# Replacements in a minibinder against a Verrucomicrobiales PIN domain

The target was a PIN domain-containing protein from Verrucomicrobiales, possibly one domain of a longer chain. Its binding site combined hydrophobic side chains, exposed backbone and several acidic residues.

Target sequence: MFVILDTNHYREMLLGTPLGDGLTARMQEREADVFTSIVTVQEITQGWTSEINRRKSGRDQIKAYAQFENAIHDFADITILPFDQEAAEEFHRLEKLRIRIGTMDLKIAAIASSHDALLLSRNLVDFQQVPGLRVENWLD

Starting minibinder, 66 residues: MSEEAREFLEELLEIADRYARNKHVRLIREALLHYRRHDSATIAELRRLQEKLERYVREAIEEEAR

Modelled complex:
Amino acid sequence: MFVILDTNHYREMLLGTPLGDGLTARMQEREADVFTSIVTVQEITQGWTSEINRRKSGRDQIKAYAQFENAIHDFADITILPFDQEAAEEFHRLEKLRIRIGTMDLKIAAIASSHDALLLSRNLVDFQQVPGLRVENWLD
Amino acid sequence: MSEEAREFLEELLEIADRYARNKHVRLIREALLHYRRHDSATIAELRRLQEKLERYVREAIEEEAR
Repeated sequence: MFVILDTNHYREMLLGTPLGDGLTARMQEREADVFTSIVTVQEITQGWTSEINRRKSGRDQIKAYAQFENAIHDFADITILPFDQEAAEEFHRLEKLRIRIGTMDLKIAAIASSHDALLLSRNLVDFQQVPGLRVENWLD
Repeated sequence: MSEEAREFLEELLEIADRYARNKHVRLIREALLHYRRHDSATIAELRRLQEKLERYVREAIEEEAR
């Protein structure tokens, strides 16, 4: 089966927390092929640029830049799904439904739906509003 | 990545490209492109993807025959 990780699932898996270990075990049991989306990469990147910008001096930014560099290298270990023509068309279709979730979440939903993949997210309240989207929470 | 693995990967990409109209074949294609970009696949990983690719190619052909 094919699973797409949101930010929370990706981070727990990457850090090997107790929840992340449970997630990894479930993915192995299901023989899952594991992906993330370019929109999740965008979210993580924005988080680090915001952390850097909160620092007032370059000396205070050394650690944040190092952590950002590590995050960039970590992306090499997962297949990142693009926001391609099929995703853009699905996104346009979903926009017409006027679903009240954030634009980045709707793009994640469009990528997942364009591949008929299972989205893993804790945010079931928002994603369950998207008709035809398969979403589950494997962390809780 | 070994030369053997690289040759095998390119063969799988050719098949995935041919059947890329199928949603699941496109996912396997993205995984193969990831391995190529990072020069990182083992033969075992590629054989696992081959099994999945063959399954979804077979399903795509059967669906079109209906």

The binder's second helix lay across the target's Phe2, Phe35, Leu81 and His115 and extended to the segment from Ala76 to Thr79. Its third helix reached the target's Phe2, Glu31 and Asp33. All structures and binding effects were computed, and none was measured. Each step altered the incumbent, the best binder up to that point.

## Step 1: His34→Pro + His38→Phe

This pair of second-helix replacements gave a poorer predicted binder, with no reliable placement on the target. His34 had hydrogen-bonded to the backbone of the target's Ala76 and Ile78, while His38 rested against Ala76. Proline cannot donate such bonds and tends to disrupt helices, making it a plausible cause, although the replacements were not separated.

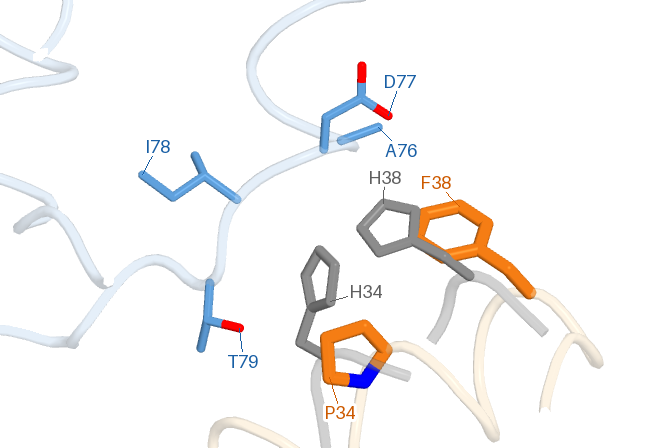
His34→Pro + His38→Phe near the target's Ala76 to Thr79, with old side chains gray, new ones orange and target residues blue. In every panel, a dashed line is a polar contact in that particular model; the text goes by what most predictions agree on, which may be fewer bonds.

## Step 2: His34→Arg

Predicted binding was essentially unchanged. Arginine kept the hydrogen bond to the target's Ala76 backbone and the packing against Ile78 and Thr79, but exchanged the Ile78 backbone bond for a bond to Thr79. One hydrogen-bond donor apparently could stand in for another. The starting design remained the incumbent.

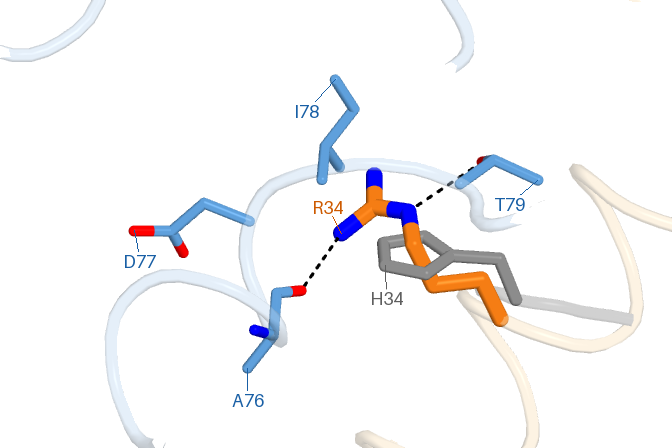
His34→Arg beside the target's Ala76, Ile78 and Thr79.

## Step 3: Glu30→Ala

The alanine variant ranked about level with the incumbent and was not kept. Glu30, in the second helix, had lain against the target's Leu81 and Pro82, with its negative charge close to Asp84. Alanine only grazed the target's Thr79 and Leu81. Relief from repulsion may have offset the lost packing.

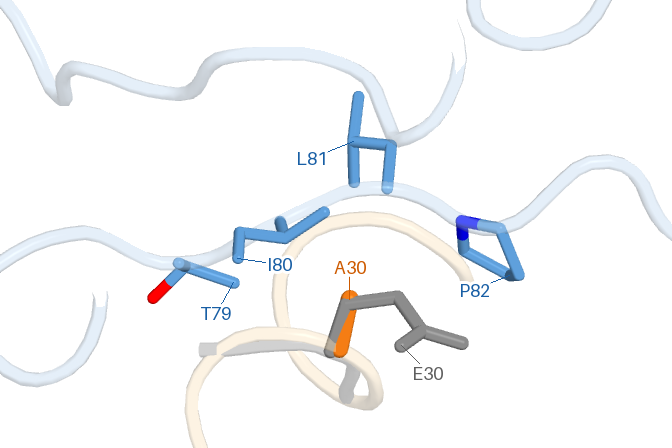
Glu30→Ala near the target's Thr79, Leu81 and Pro82.

## Step 4: Lys23→Arg + Leu27→Met

These second-helix replacements made little difference to predicted binding and were dropped. Met27 reproduced leucine's contacts with the target's Phe2, Phe35, Leu81 and His115. Arg23 formed a salt bridge with the target's Asp116, but the backbone hydrogen bonds involving binder positions 23, 24 and 26 disappeared, possibly cancelling any benefit.

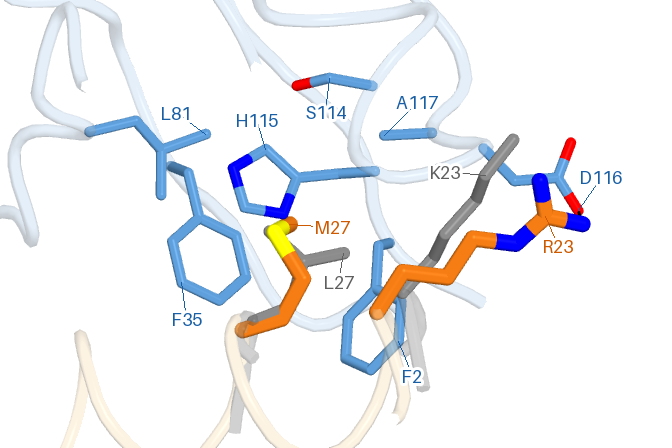
Lys23→Arg + Leu27→Met with the target's Phe2, Phe35, Leu81, His115 and Asp116.

## Step 5: Lys52→Asp

Reversing this third-helix charge was predicted to diminish binding. Lys52 had made a salt bridge with the target's Asp33 and a hydrogen bond to the Glu31 backbone. Aspartate lost both and placed a negative charge beside Asp33, which probably explained the decline.

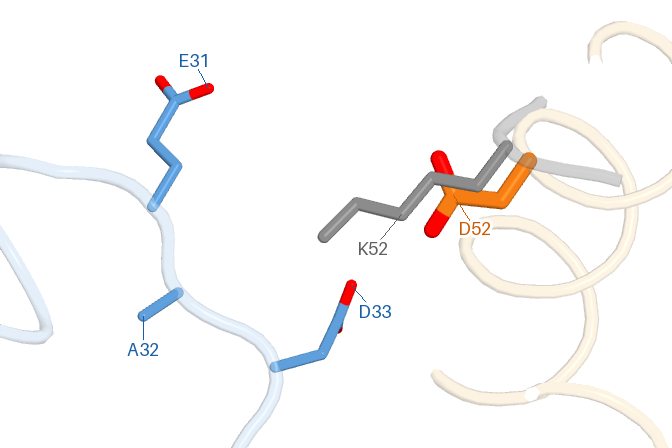
Lys52→Asp near the target's Glu31 and Asp33.

## Step 6: Arg48→Lys

This variant scored about the same as the incumbent, which was still the starting design. Arg48, also in the third helix, had formed a salt bridge with the target's Asp33, whereas the shorter lysine made no consistent contact. That bridge therefore seemed to contribute little.

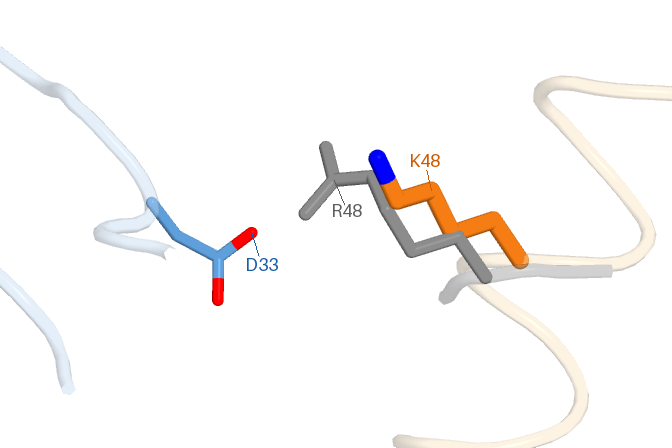
Arg48→Lys near the target's Asp33.

## Step 7: Arg48→Tyr

Predicted binding was stronger, and this design became the incumbent. In place of arginine's salt bridge, tyrosine both hydrogen-bonded to the target's Asp33 and packed against it. A rigid ring bearing a hydroxyl may have suited this exposed strand residue better than a flexible, positively charged chain.

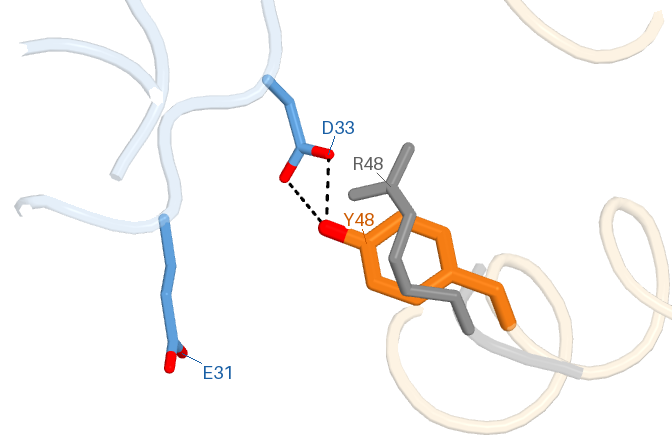
Arg48→Tyr with the target's Glu31 and Asp33.

## Step 8: His24→Arg + Lys52→Arg

The double replacement ranked far worse, and no dependable binding arrangement emerged. His24, in the second helix, had rested on the target's Phe2, and Lys52 had paired with Asp33. Arginine might look suitable for an acidic site, but without a trustworthy structure the loss could not be traced to either position.

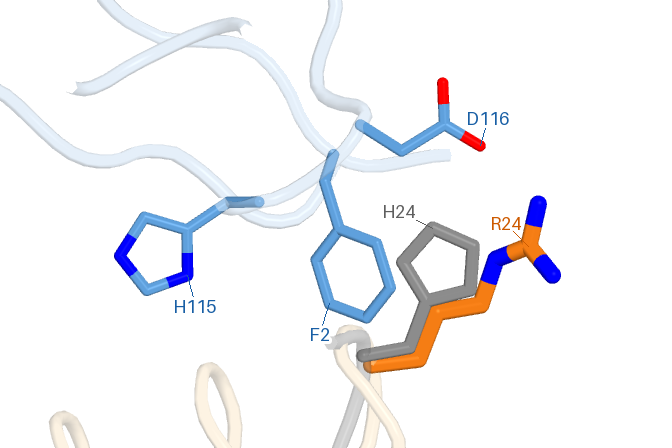
His24→Arg near the target's Phe2, His115 and Asp116.

## Step 9: His24→Arg + Tyr48→Asn

Predicted binding was much weaker. Arg24 still packed against the target's Phe2 and added a salt bridge to Asp116, while the binder's Lys23 shifted its hydrogen bonding from the target's His115 to the Ser113 backbone. Asn48 scarcely reached Asp33, giving up tyrosine's packing and hydrogen bond.

Losing that tyrosine probably contributed. Arg24 was also suspect, having appeared in step 8, but it was never tested alone.

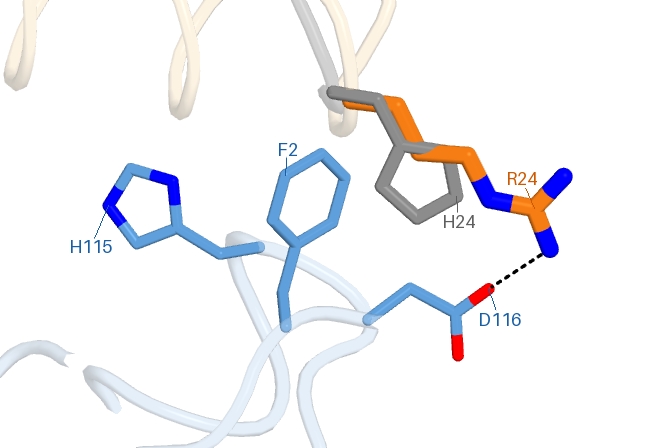
His24→Arg beside the target's Phe2, His115 and Asp116.

## Step 10: Ala31→Leu

The result was no appreciable change in predicted binding, so leucine was not retained. Ala31, in the second helix, had only brushed the target's Phe35 and Thr79. Leucine packed against both and against Asp33. The contacts did not explain why this fuller packing brought no gain.

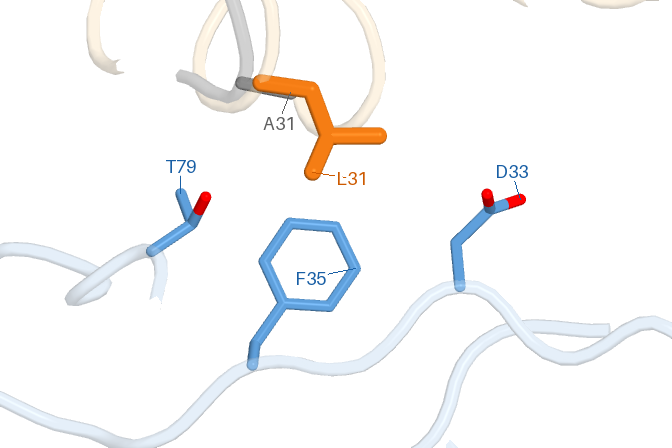
Ala31→Leu with the target's Asp33, Phe35 and Thr79.

## Step 11: Glu30→Lys

Lysine scored far below the incumbent, and the binder could not be placed with confidence. Glutamate had packed against the target's Leu81 and Pro82 near Asp84, so a positive charge might have been expected to help. Simple charge matching did not account for the result, and the cause remained unclear.

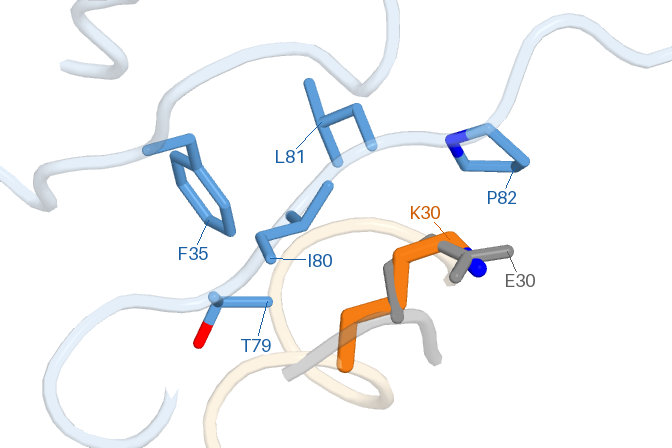
Glu30→Lys near the target's Thr79, Leu81 and Pro82.

## Step 12: Glu30→Leu

This was a poorer predicted binder. Leucine preserved the packing against the target's Leu81 and Pro82 and removed the like charge near Asp84, but the backbone hydrogen bond between the binder's Lys23 and the target's His115 was lost. Its branched shape may have disturbed the seating of the helix; hydrophobicity alone appeared insufficient here.

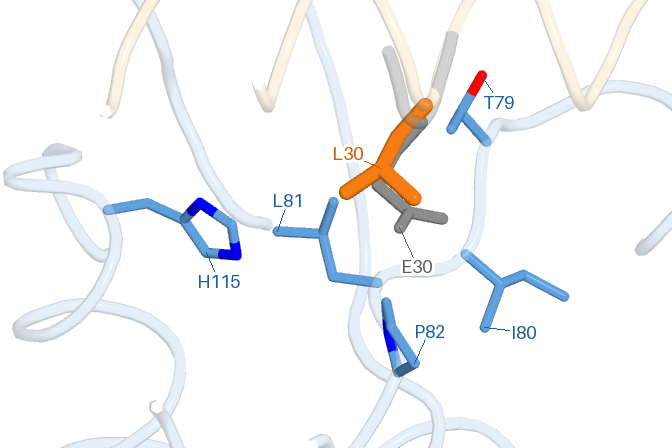
Glu30→Leu with the target's Leu81, Pro82 and His115.

## Step 13: Glu30→Tyr

Tyrosine was predicted to boost binding and joined Tyr48 in the new incumbent. It kept glutamate's packing against the target's Leu81 and Pro82, reached His115, and replaced the repulsion from Asp84 with a hydrogen bond. The binder's Ala31 also settled against the target's Phe35.

A flat ring with a terminal donor seemed to serve both the nonpolar surface and the acid at its edge, a combination that alanine, lysine and leucine lacked.

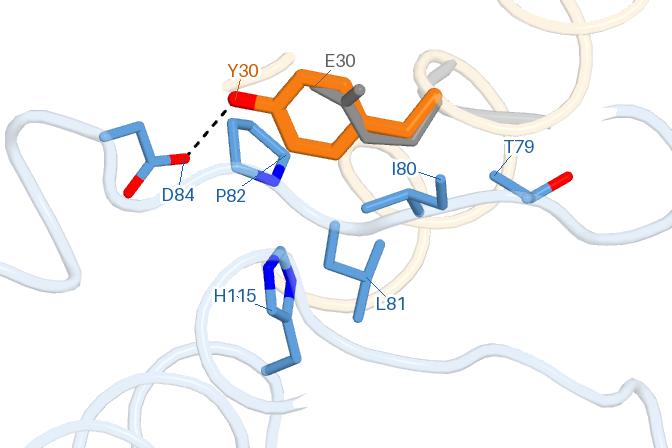
Glu30→Tyr with the target's Leu81, Pro82, Asp84 and His115.

## Step 14: His34→Arg

On the updated binder, this replacement ranked about even with the incumbent. Arginine held the hydrogen bond to the target's Ala76 backbone and the packing against Ile78 and Thr79, but lost the Ile78 backbone bond and the packing on Ala76. As in step 2, the position seemed tolerant of a different donor. Histidine stayed.

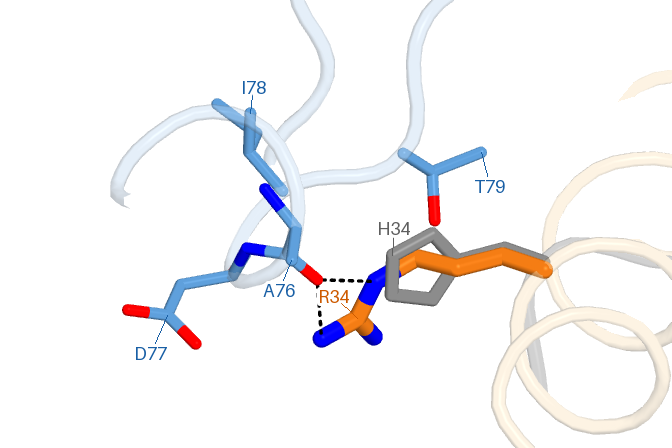
His34→Arg near the target's Ala76, Ile78 and Thr79.

## Step 15: Ile28→Tyr + Ala31→Met

Together these second-helix replacements gave a better predicted binder, and both were carried forward. Tyr28 retained isoleucine's contact with the target's Phe2 and added packing and a hydrogen bond at Asp33. Met31 covered Asp33 as well as Phe35, which alanine had already touched. Elsewhere, the binder's Arg26 gained a salt bridge to the target's Glu86, and Lys52 lost its bridge to Asp33.

Closer coverage of the target's strands may have driven the gain, but neither replacement could be credited individually.

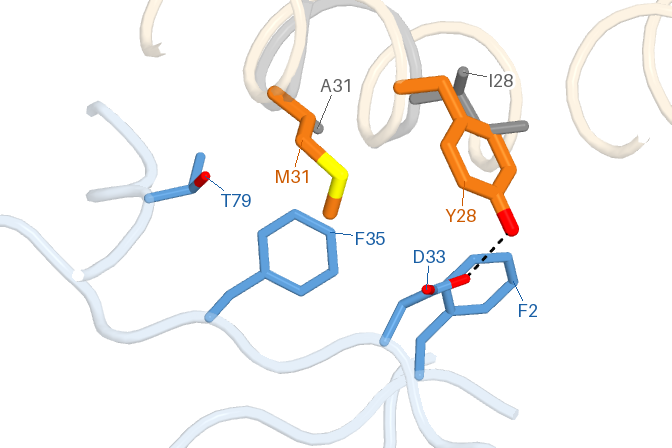
Ile28→Tyr + Ala31→Met with the target's Phe2, Asp33 and Phe35.

## Step 16: Glu51→Arg

Predicted binding held steady, and the incumbent stood. Neither glutamate nor arginine at this third-helix position made a lasting contact with the target, which probably explained why reversing the charge mattered so little.

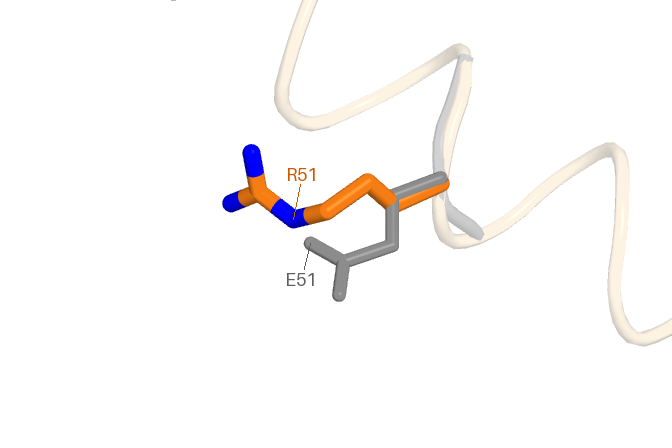
Glu51→Arg, with no target residue near enough to be drawn.

## Step 17: His24→Ala + His34→Arg

This combination scored below the incumbent and was discarded. Ala24 still touched the target's Phe2 but lost histidine's hydrogen bond to the His115 backbone. Arg34 exchanged the Ile78 backbone bond for one to Thr79. The binder's Lys23 also lost its bond to the target's His115, and Arg26 its salt bridge to Glu86.

Since His34→Arg alone had been neutral on this incumbent's predecessors, removing His24 was the likelier cause, perhaps by loosening that end of the helix.

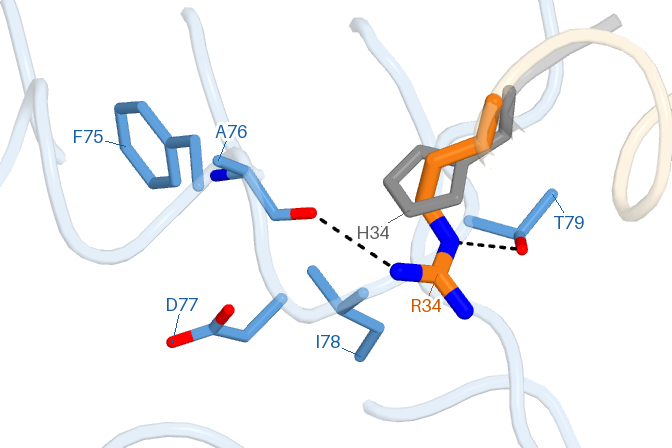
His34→Arg beside the target's Ala76, Ile78 and Thr79.

## The final design

The best design was the step 15 incumbent, carrying Ile28→Tyr + Glu30→Tyr + Ala31→Met + Arg48→Tyr. It was a far better predicted binder than the starting design, and its interface was modelled with confidence.

Final sequence: MSEEAREFLEELLEIADRYARNKHVRLYRYMLLHYRRHDSATIAELRYLQEKLERYVREAIEEEAR

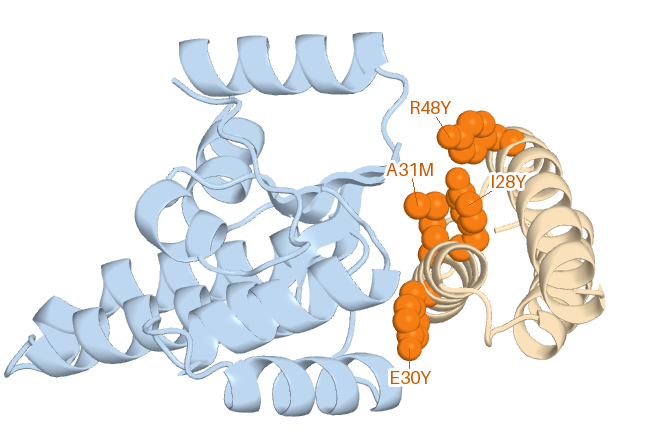
The final complex, with the target pale blue, the binder pale orange and side chains that differ from the start as orange spheres.

## What this target wants from a binder

The predictions favored a hydrophobic center bordered by aromatic hydrogen-bond donors. The binder's Leu27 sat among the target's Phe2, Phe35, Leu81 and His115, while Tyr56 added contact with Phe2. The clearest gains came from tyrosines at binder positions 30 and 48, which combined packing with hydrogen bonds to the target's Asp84 and Asp33, respectively. Tyr28 and Met31 were favored as a pair over the target's Phe2, Asp33 and Phe35.

Polar residues held the ends of the second helix. The binder's Lys23, His24 and Arg26 engaged the target around Ser114 and His115, with Arg26 also reaching Glu86. At the other end, binder position 34 appeared to need a donor for the target's Ala76 backbone, either histidine or arginine.

The predictions argued against aspartate at binder position 52 and lysine or leucine at 30. Combinations that replaced His24, put proline at 34 or shortened Tyr48 also ranked worse, though individual blame was uncertain. Despite the acidic site, no step that introduced lysine or arginine improved predicted binding. The target's Asp33 and Asp84 were best met by tyrosines that could pack and hydrogen-bond at once.